Side-chain swaps in a nanobody against a Marinomonas tautomerase-like protein

The target was the tautomerase cis-CaaD-like domain-containing protein from Marinomonas: MSLLAHETKHWPLMLAIAKGKPTMEQHVESLTHWDNWFADEKPIHVIRFFDDADSLHPPSGAGKVTKTWMSEGANNKFRTFIKHMMIVVPEDQYERMKNMSVTKVFGIPGGIFPSTDDAFEWLAQQPDTDAFDHDDAWRNGIQETIRAHLAEEQPK

The starting nanobody, numbered sequentially like the target, was: QVQLVESGGGLVQPGGSLRLSCAASGFTFSDYSMTWVRQAPGKGPEWIAVIEPGGYADRTDSTKGRFTISRDNAKNTLYLQMTSLKPEDTALYYCAKDDVIGGLLFNSYRGPGTQVTVSS

Folding the sequences together gives this model.
């Protein structure tokens, strides 16, 4: 049982929400969502939310698919259009992941966080965030969107 | 501290073979995907082959099956077997530790590389 959802209703903040290990079909579909996000050629900010340890592990063979997609143009689009990438991981995964460098890999500002609250606090201190209110209503709205996706019945 | 040290490079004639090694330390080697990457002078990096923790391996189409990645988890060592080498394979070859987040692979650390030069 797995979820890999993509949400744009909080534009220019884009959400990718994962629970359980994704299938190859879900992984390939997610790359089209990223391509669609880049298609408008406007600055965006991204939260990638991972609800459990399994959601951090791609399906076998995803490495070639992803590396090919990155090398064929997506790597440059990450640097061009994504202003911030916040990767929210489960608390029990944070210690092993906290020193991973979003900047080294993608060339963009970002980080690994143990909660959306920590990600919001970090984002509020960054440049180029004038599009966001940064208040509790804004944060709660995004958190409600994530909770709603996580509460949906997942396909087998 | 993560350390990756490549070896096995050198000068070889076209059609020849080399086996590159990457000795890993400072992390649980068997838990991570590992990648071989090459960079020719004046060009950007090009991934060559990737191997997952469970042993699933894949390679870029540009090597046309001439390169085979493998790992020995007991020895914390990554390998690249290269055959039918061509002058266009001349590059600095380095291994990278992939930190995978939701199917997006991140090279969180790489070694200094080993030079492969293919010329007559």
């Amino acid at each position: 049982m797995s979820l890999l959802a993509h949400e744009t209703k909080h534009w220019p903040l884009m959400l990718a929400i994962a629970k359980g290990k994704p299938t190859m079909e879900q992984h390939v579909e997610s790359l089209t969502h990223w391509d669609n996000w880049f298609a408008d050629e406007k600055p965006i900010h991204v939260i990638r939310f991972f609800d459990d340890a399994d959601s951090l592990h791609p399906p076998s063979g995803a490495g070639k698919v992803t590396k090919t997609w990155m090398s064929e143009g997506a790597n440059n689009k990450f640097r061009t259009f994504i202003k911030h990438m916040m990767i929210v991981v489960p608390e029990d995964q944070y210690e092993r992941m906290k020193n991973m460098s979003v900047t080294k890999v993608f060339g963009i500002p970002g980080g690994i966080f143990p909660s959306t609250d920590d990600a919001f606090e970090w984002l509020a201190q960054q440049p180029d965030t004038d599009a966001f209110d940064h208040d509790d209503a804004w944060r709660n709205g995004i958190q409600e969107t994530i909770r709603a996706h996580l509460a949906e019945e997942q396909p087998k | 501290q993560v350390q990756l040290v490549e070896s096995g490079g050198g000068l070889v004639q076209p059609g020849g073979s080399l086996r590159l090694s990457c000795a890993a330390s400072g992390f649980t080697f068997s838990d991570y995907s590992m990648t071989w990457v090459r960079q020719a002078p004046g060009k950007g990096p090009e991934w060559i082959a990737v191997i997952e923790p469970g042993g699933y391996a894949d390679r870029t189409d540009s090597t046309k099956g001439r390169f085979t990645i493998s790992r020995d988890n007991a020895k914390n060592t990554l390998y690249l077997q290269m055959t039918s080498l061509k002058p266009e394979d001349t590059a600095l070859y380095y291994c990278a530790k992939d930190d995978v987040i939701g199917g997006l692979l991140f090279n969180s650390y790489r070694g200094p590389g080993t030079q492969v030069t293919v010329s007559s």

All effects on binding were estimated from modeled structures, and none was tested by experiment.

The first round made the swap V50->W in the binder's CDR2, where valine lay against target K67. It was predicted to be strongly deleterious. No reliable binding pose emerged, probably because the large indole could not fit where a compact side chain had met the lysine.

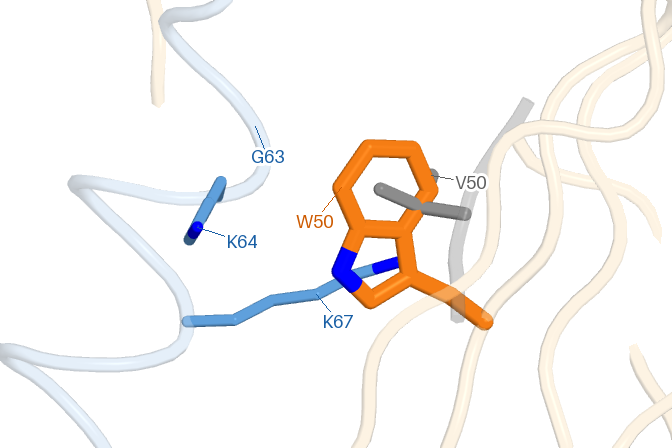
V50->W, with the old side chain in gray, the new one in orange and target G63, K64 and K67 in blue. Only one of the repeated predictions is pictured each time, with dashes for its possible hydrogen bonds; the text counts only contacts that most of the models share.

Round two applied E52->T/S108->D to the starting design. In CDR2, E52 had hydrogen-bonded to target S60 and the backbone of G61, while S108 in CDR3 grazed target K104. The pair was computed to be highly unfavorable, and the complex could not be modeled with confidence. Threonine may have been too short to reach the target loop, although the aspartate could also have contributed.

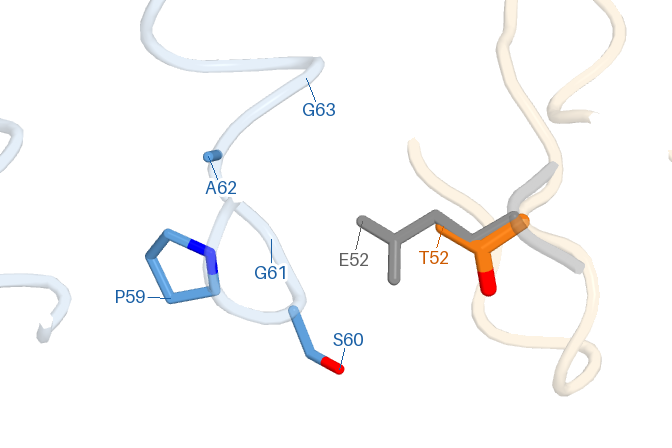
E52->T, laid onto the earlier design's pose, beside target residues P59 through G63.

Next came Y56->S, at a CDR2 tyrosine resting on target G61. This was predicted to be very harmful and left no dependable pose. Glycine exposes backbone that a flat ring can cover, and serine presumably offered too little surface.

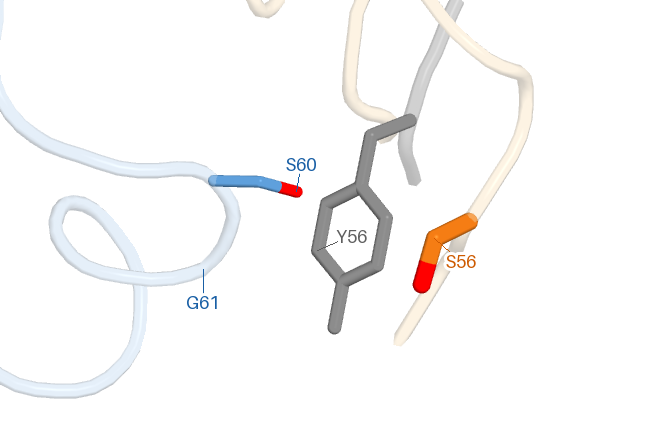
Y56->S near target S60 and G61.

Round four introduced S33->Y/D99->E. Binder S33, in CDR1, had no consistent partner, and D99, in CDR3, touched target M100. Together the swaps were predicted to be beneficial, and the variant became the running best. Y33 settled on target P58, E99 reached target V105 as well as M100, and binder L105 gained contact with target T66. Aromatic rings pair well with proline, and glutamate reaches farther than aspartate, so either swap could have supplied the gain.

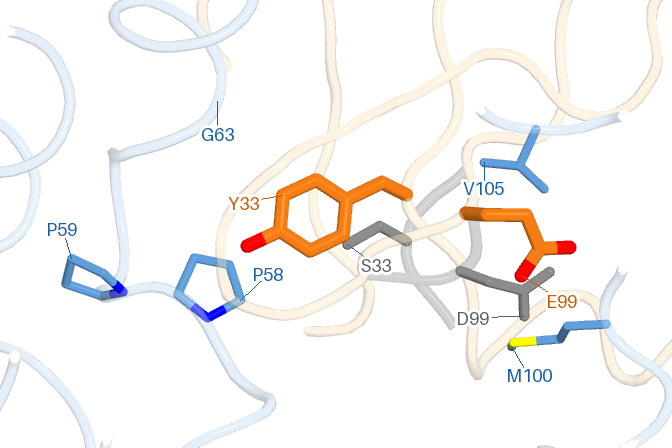
S33->Y/D99->E with target P58, P59, G63, M100 and V105.

In round five, N107->S shortened a CDR3 residue that only brushed target K67. The swap was computed to be favorable and was carried forward. Serine made no lasting contact with the target, so the contacts did not explain the improvement.

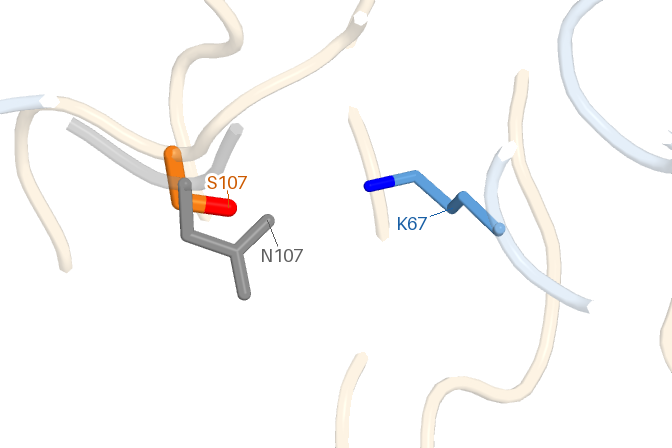
N107->S and target K67.

Round six tried T35->H in CDR1, where threonine both lay against target K67 and hydrogen-bonded to it. Histidine was predicted to be strongly deleterious. It still touched the lysine, but the hydrogen bond disappeared, as did the contact between binder V50 and that lysine. The bulkier ring probably disturbed a close fit around target K67.

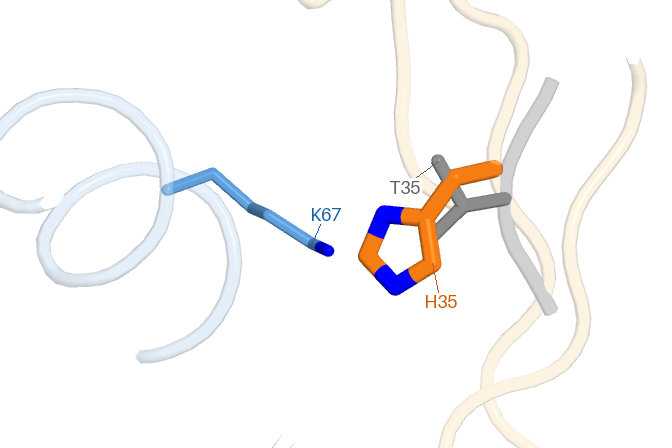
T35->H beside target K67.

The CDR2 swaps V50->D/D58->E followed. In the running best, V50 contacted target G63 and K67, and D58 lay along target K64. The combination was computed to be very unfavorable, with no trustworthy pose. Although an acid near a lysine might look attractive, burying a carboxylate costs it its surrounding water. With the earlier tryptophan result, this suggested that position 50 suited a small nonpolar residue, though the effect of E58 could not be separated.

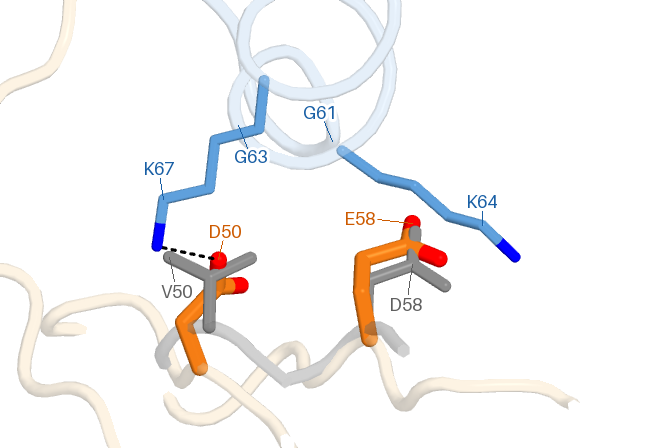
V50->D/D58->E with target G61, G63, K64 and K67.

Round eight made L104->Q, at a CDR3 leucine nestled against target R48 and F78. The change was predicted to be severely harmful. Glutamine retained the F78 contact and hydrogen-bonded to R48. Elsewhere, binder L105 gained contact with target K67 as binder V50 lost it, and binder I101 parted from target M97. The new hydrogen bond apparently could not repay the cost of placing an amide in a largely hydrophobic pocket.

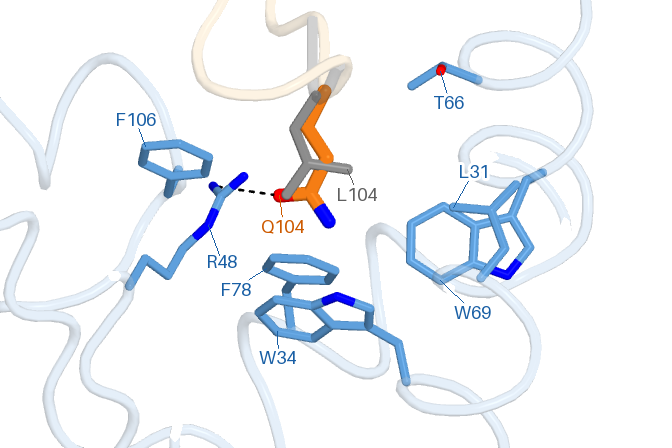
L104->Q among target L31, W34, R48, T66, W69, F78 and F106.

In round nine, Y109->F removed the hydroxyl from a CDR3 residue with no persistent target contact. It was predicted to be neutral, and the running best was unchanged. Phenylalanine likewise stayed clear of the target, so the hydroxyl probably contributed little.

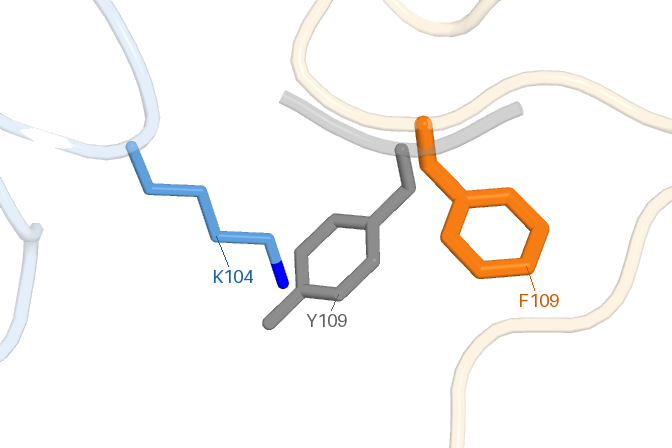
Y109->F with target K104.

Round ten paired two CDR3 swaps, I101->V/S108->L. I101 had contacted target F50, I87, M97, M100 and F106 while its backbone hydrogen-bonded to target R48, and S108 had skimmed target K104 and V105. The result was computed to be strongly unfavorable. Valine preserved the backbone bond but no longer reached target M100 or F106, while L108 met M100. Other contacts shifted too: binder E99 gained a salt bridge to target R96, and binder T35 lost its hydrogen bond to target K67. An underfilled pocket was one plausible cause, and displacement of the loop by leucine was another.

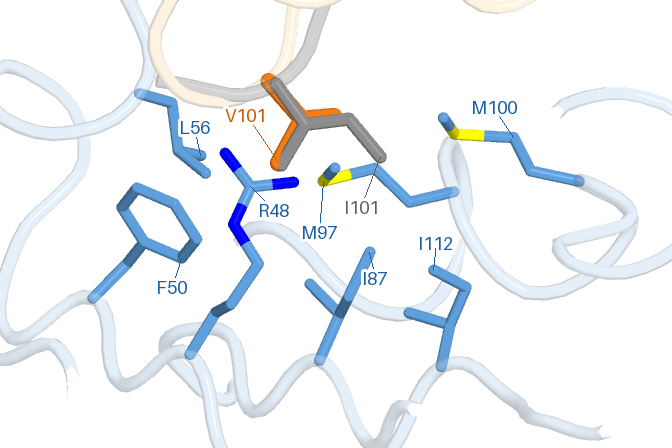
I101->V among target R48, F50, L56, I87, M97, M100 and I112.

Round eleven made F106->G in the binder's CDR3, removing a ring that touched target M70, F78, V105 and F106. This was predicted to be helpful, and the variant became the running best. Glycine only grazed target V105. The backbone of binder R59 gained a hydrogen bond to target K64, binder L105 exchanged target G63 for K67, and binder Y33 left target P58. The ring, for all its contacts, may have kept the rest of the binder from seating comfortably.

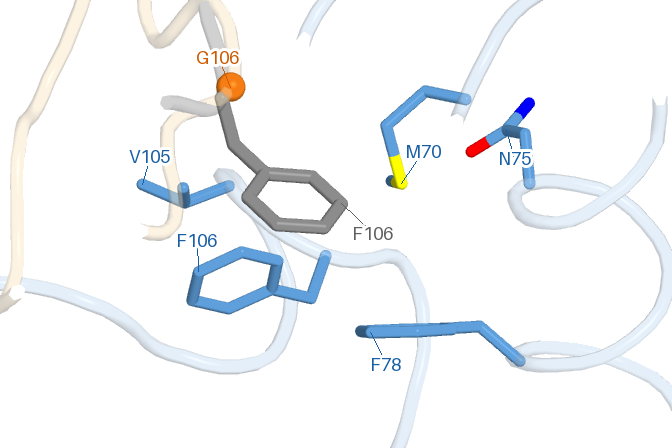
Binder F106->G with target M70, N75, F78, V105 and F106.

Round twelve tested E52->Q/S107->E. Binder E52 still hydrogen-bonded to target S60 and G61, and S107 now lightly touched target K104 and V105. The pair was predicted to be deleterious. Q52 lost those hydrogen bonds and E107 remained peripheral, while binder I101 gained target V105 and binder R59 lost its bond to target K64. As in round two, the target loop seemed to prefer glutamate's long, charged hydrogen-bond acceptor, but neither round changed position 52 alone.

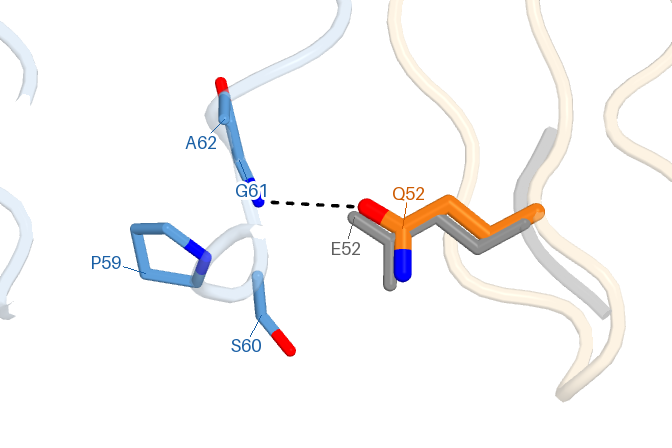
E52->Q beside target P59, S60, G61 and A62.

The next swap, R59->H, altered a CDR2 residue whose backbone hydrogen-bonded to target K64. It was predicted to be harmless but offered no clear gain, so arginine stayed. The bond survived, although the binder's own K64 drew near the like-charged target K64. The side chain probably mattered little because the main chain made the contact.

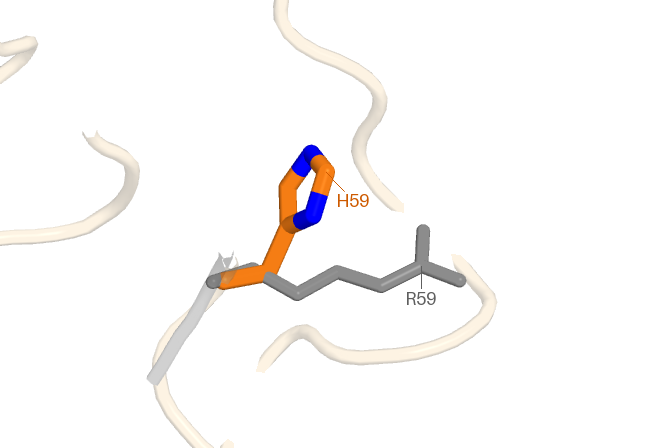
R59->H, with no target residue close enough to be drawn.

Round fourteen combined Y56->H/G102->A. The tyrosine had covered target G61, and G102 in CDR3 had shared a main-chain hydrogen bond with target L56. These swaps were computed to be highly unfavorable. Histidine still touched G61, whereas alanine gave up the L56 bond, met target F50 and bonded through its backbone to target R48. Binder I101 gained target V105, and binder L105 lost target K67. The added methyl may have redirected a tightly fitted loop, though the smaller ring at position 56 could have shared the blame.

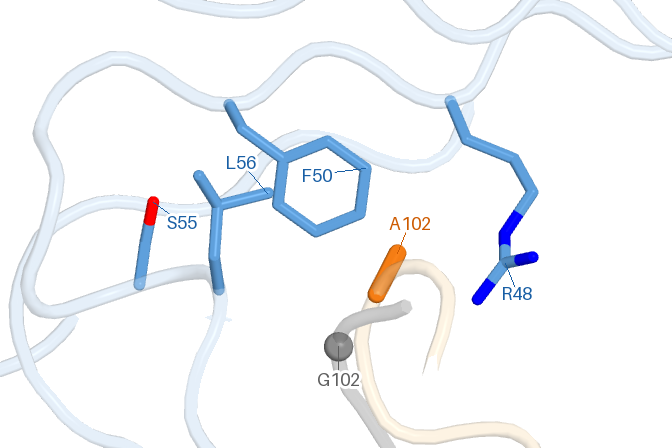
G102->A with target R48, F50, S55 and L56.

In round fifteen, G103->S added a side chain to the neighboring CDR3 glycine, whose backbone hydrogen-bonded to target T66. Serine was predicted to be neutral and was not retained. The bond persisted and binder L104 gained contact with target W69, suggesting that there was room here for a small side chain.

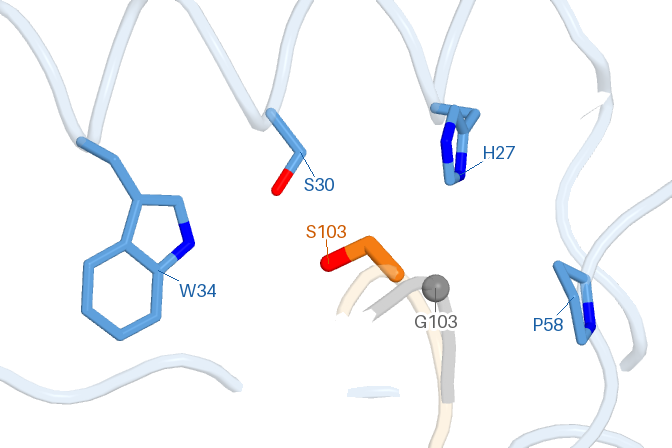
G103->S with target H27, S30, W34 and P58.

The best design overall carried S33->Y/D99->E/F106->G/N107->S, a combination computed to be far more favorable than the start. Its sequence was: QVQLVESGGGLVQPGGSLRLSCAASGFTFSDYYMTWVRQAPGKGPEWIAVIEPGGYADRTDSTKGRFTISRDNAKNTLYLQMTSLKPEDTALYYCAKDEVIGGLLGSSYRGPGTQVTVSS

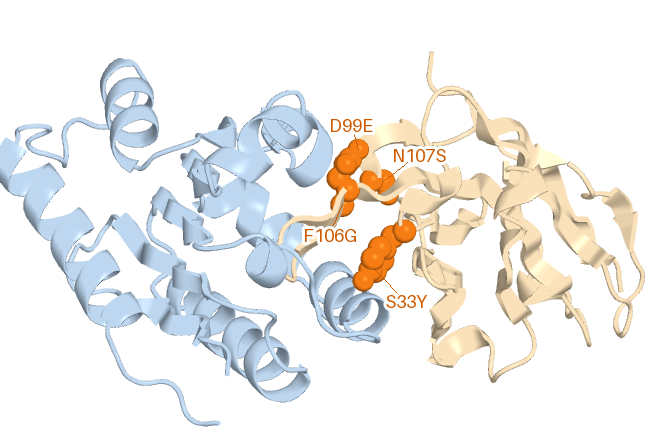
The final complex, with the target in pale blue, the binder in pale orange and side chains that differ from the start as orange spheres.

The predictions favored a binder that filled the target's hydrophobic pockets from CDR3, with isoleucine at 101 against target F50, I87 and M100, and leucine at 104 against target W34, F78 and F106. Between them, the binder's backbone bonded to the target, with glycine the safer choice at 102 and glycine or serine accepted at 103. Small residues were preferred at binder positions 106 and 107, and Y33 and E99 were favored as a pair, while positions 59 and 109 tolerated the swaps tried.

Outside the pockets, the favored models surrounded target K67 with the binder's hydrogen-bonding T35, compact V50, aromatic W47 and acidic D98, and paired target K64 with binder D61. The target's S60 and G61 loop was best met by glutamate at 52 and tyrosine at 56. The predictions argued against added bulk at binder positions 35 or 50, a polar residue at 104 and loss of the ring at 56. Less certainly, because these came in paired swaps, they also argued against charge at 50, replacing E52, shortening I101 or enlarging G102.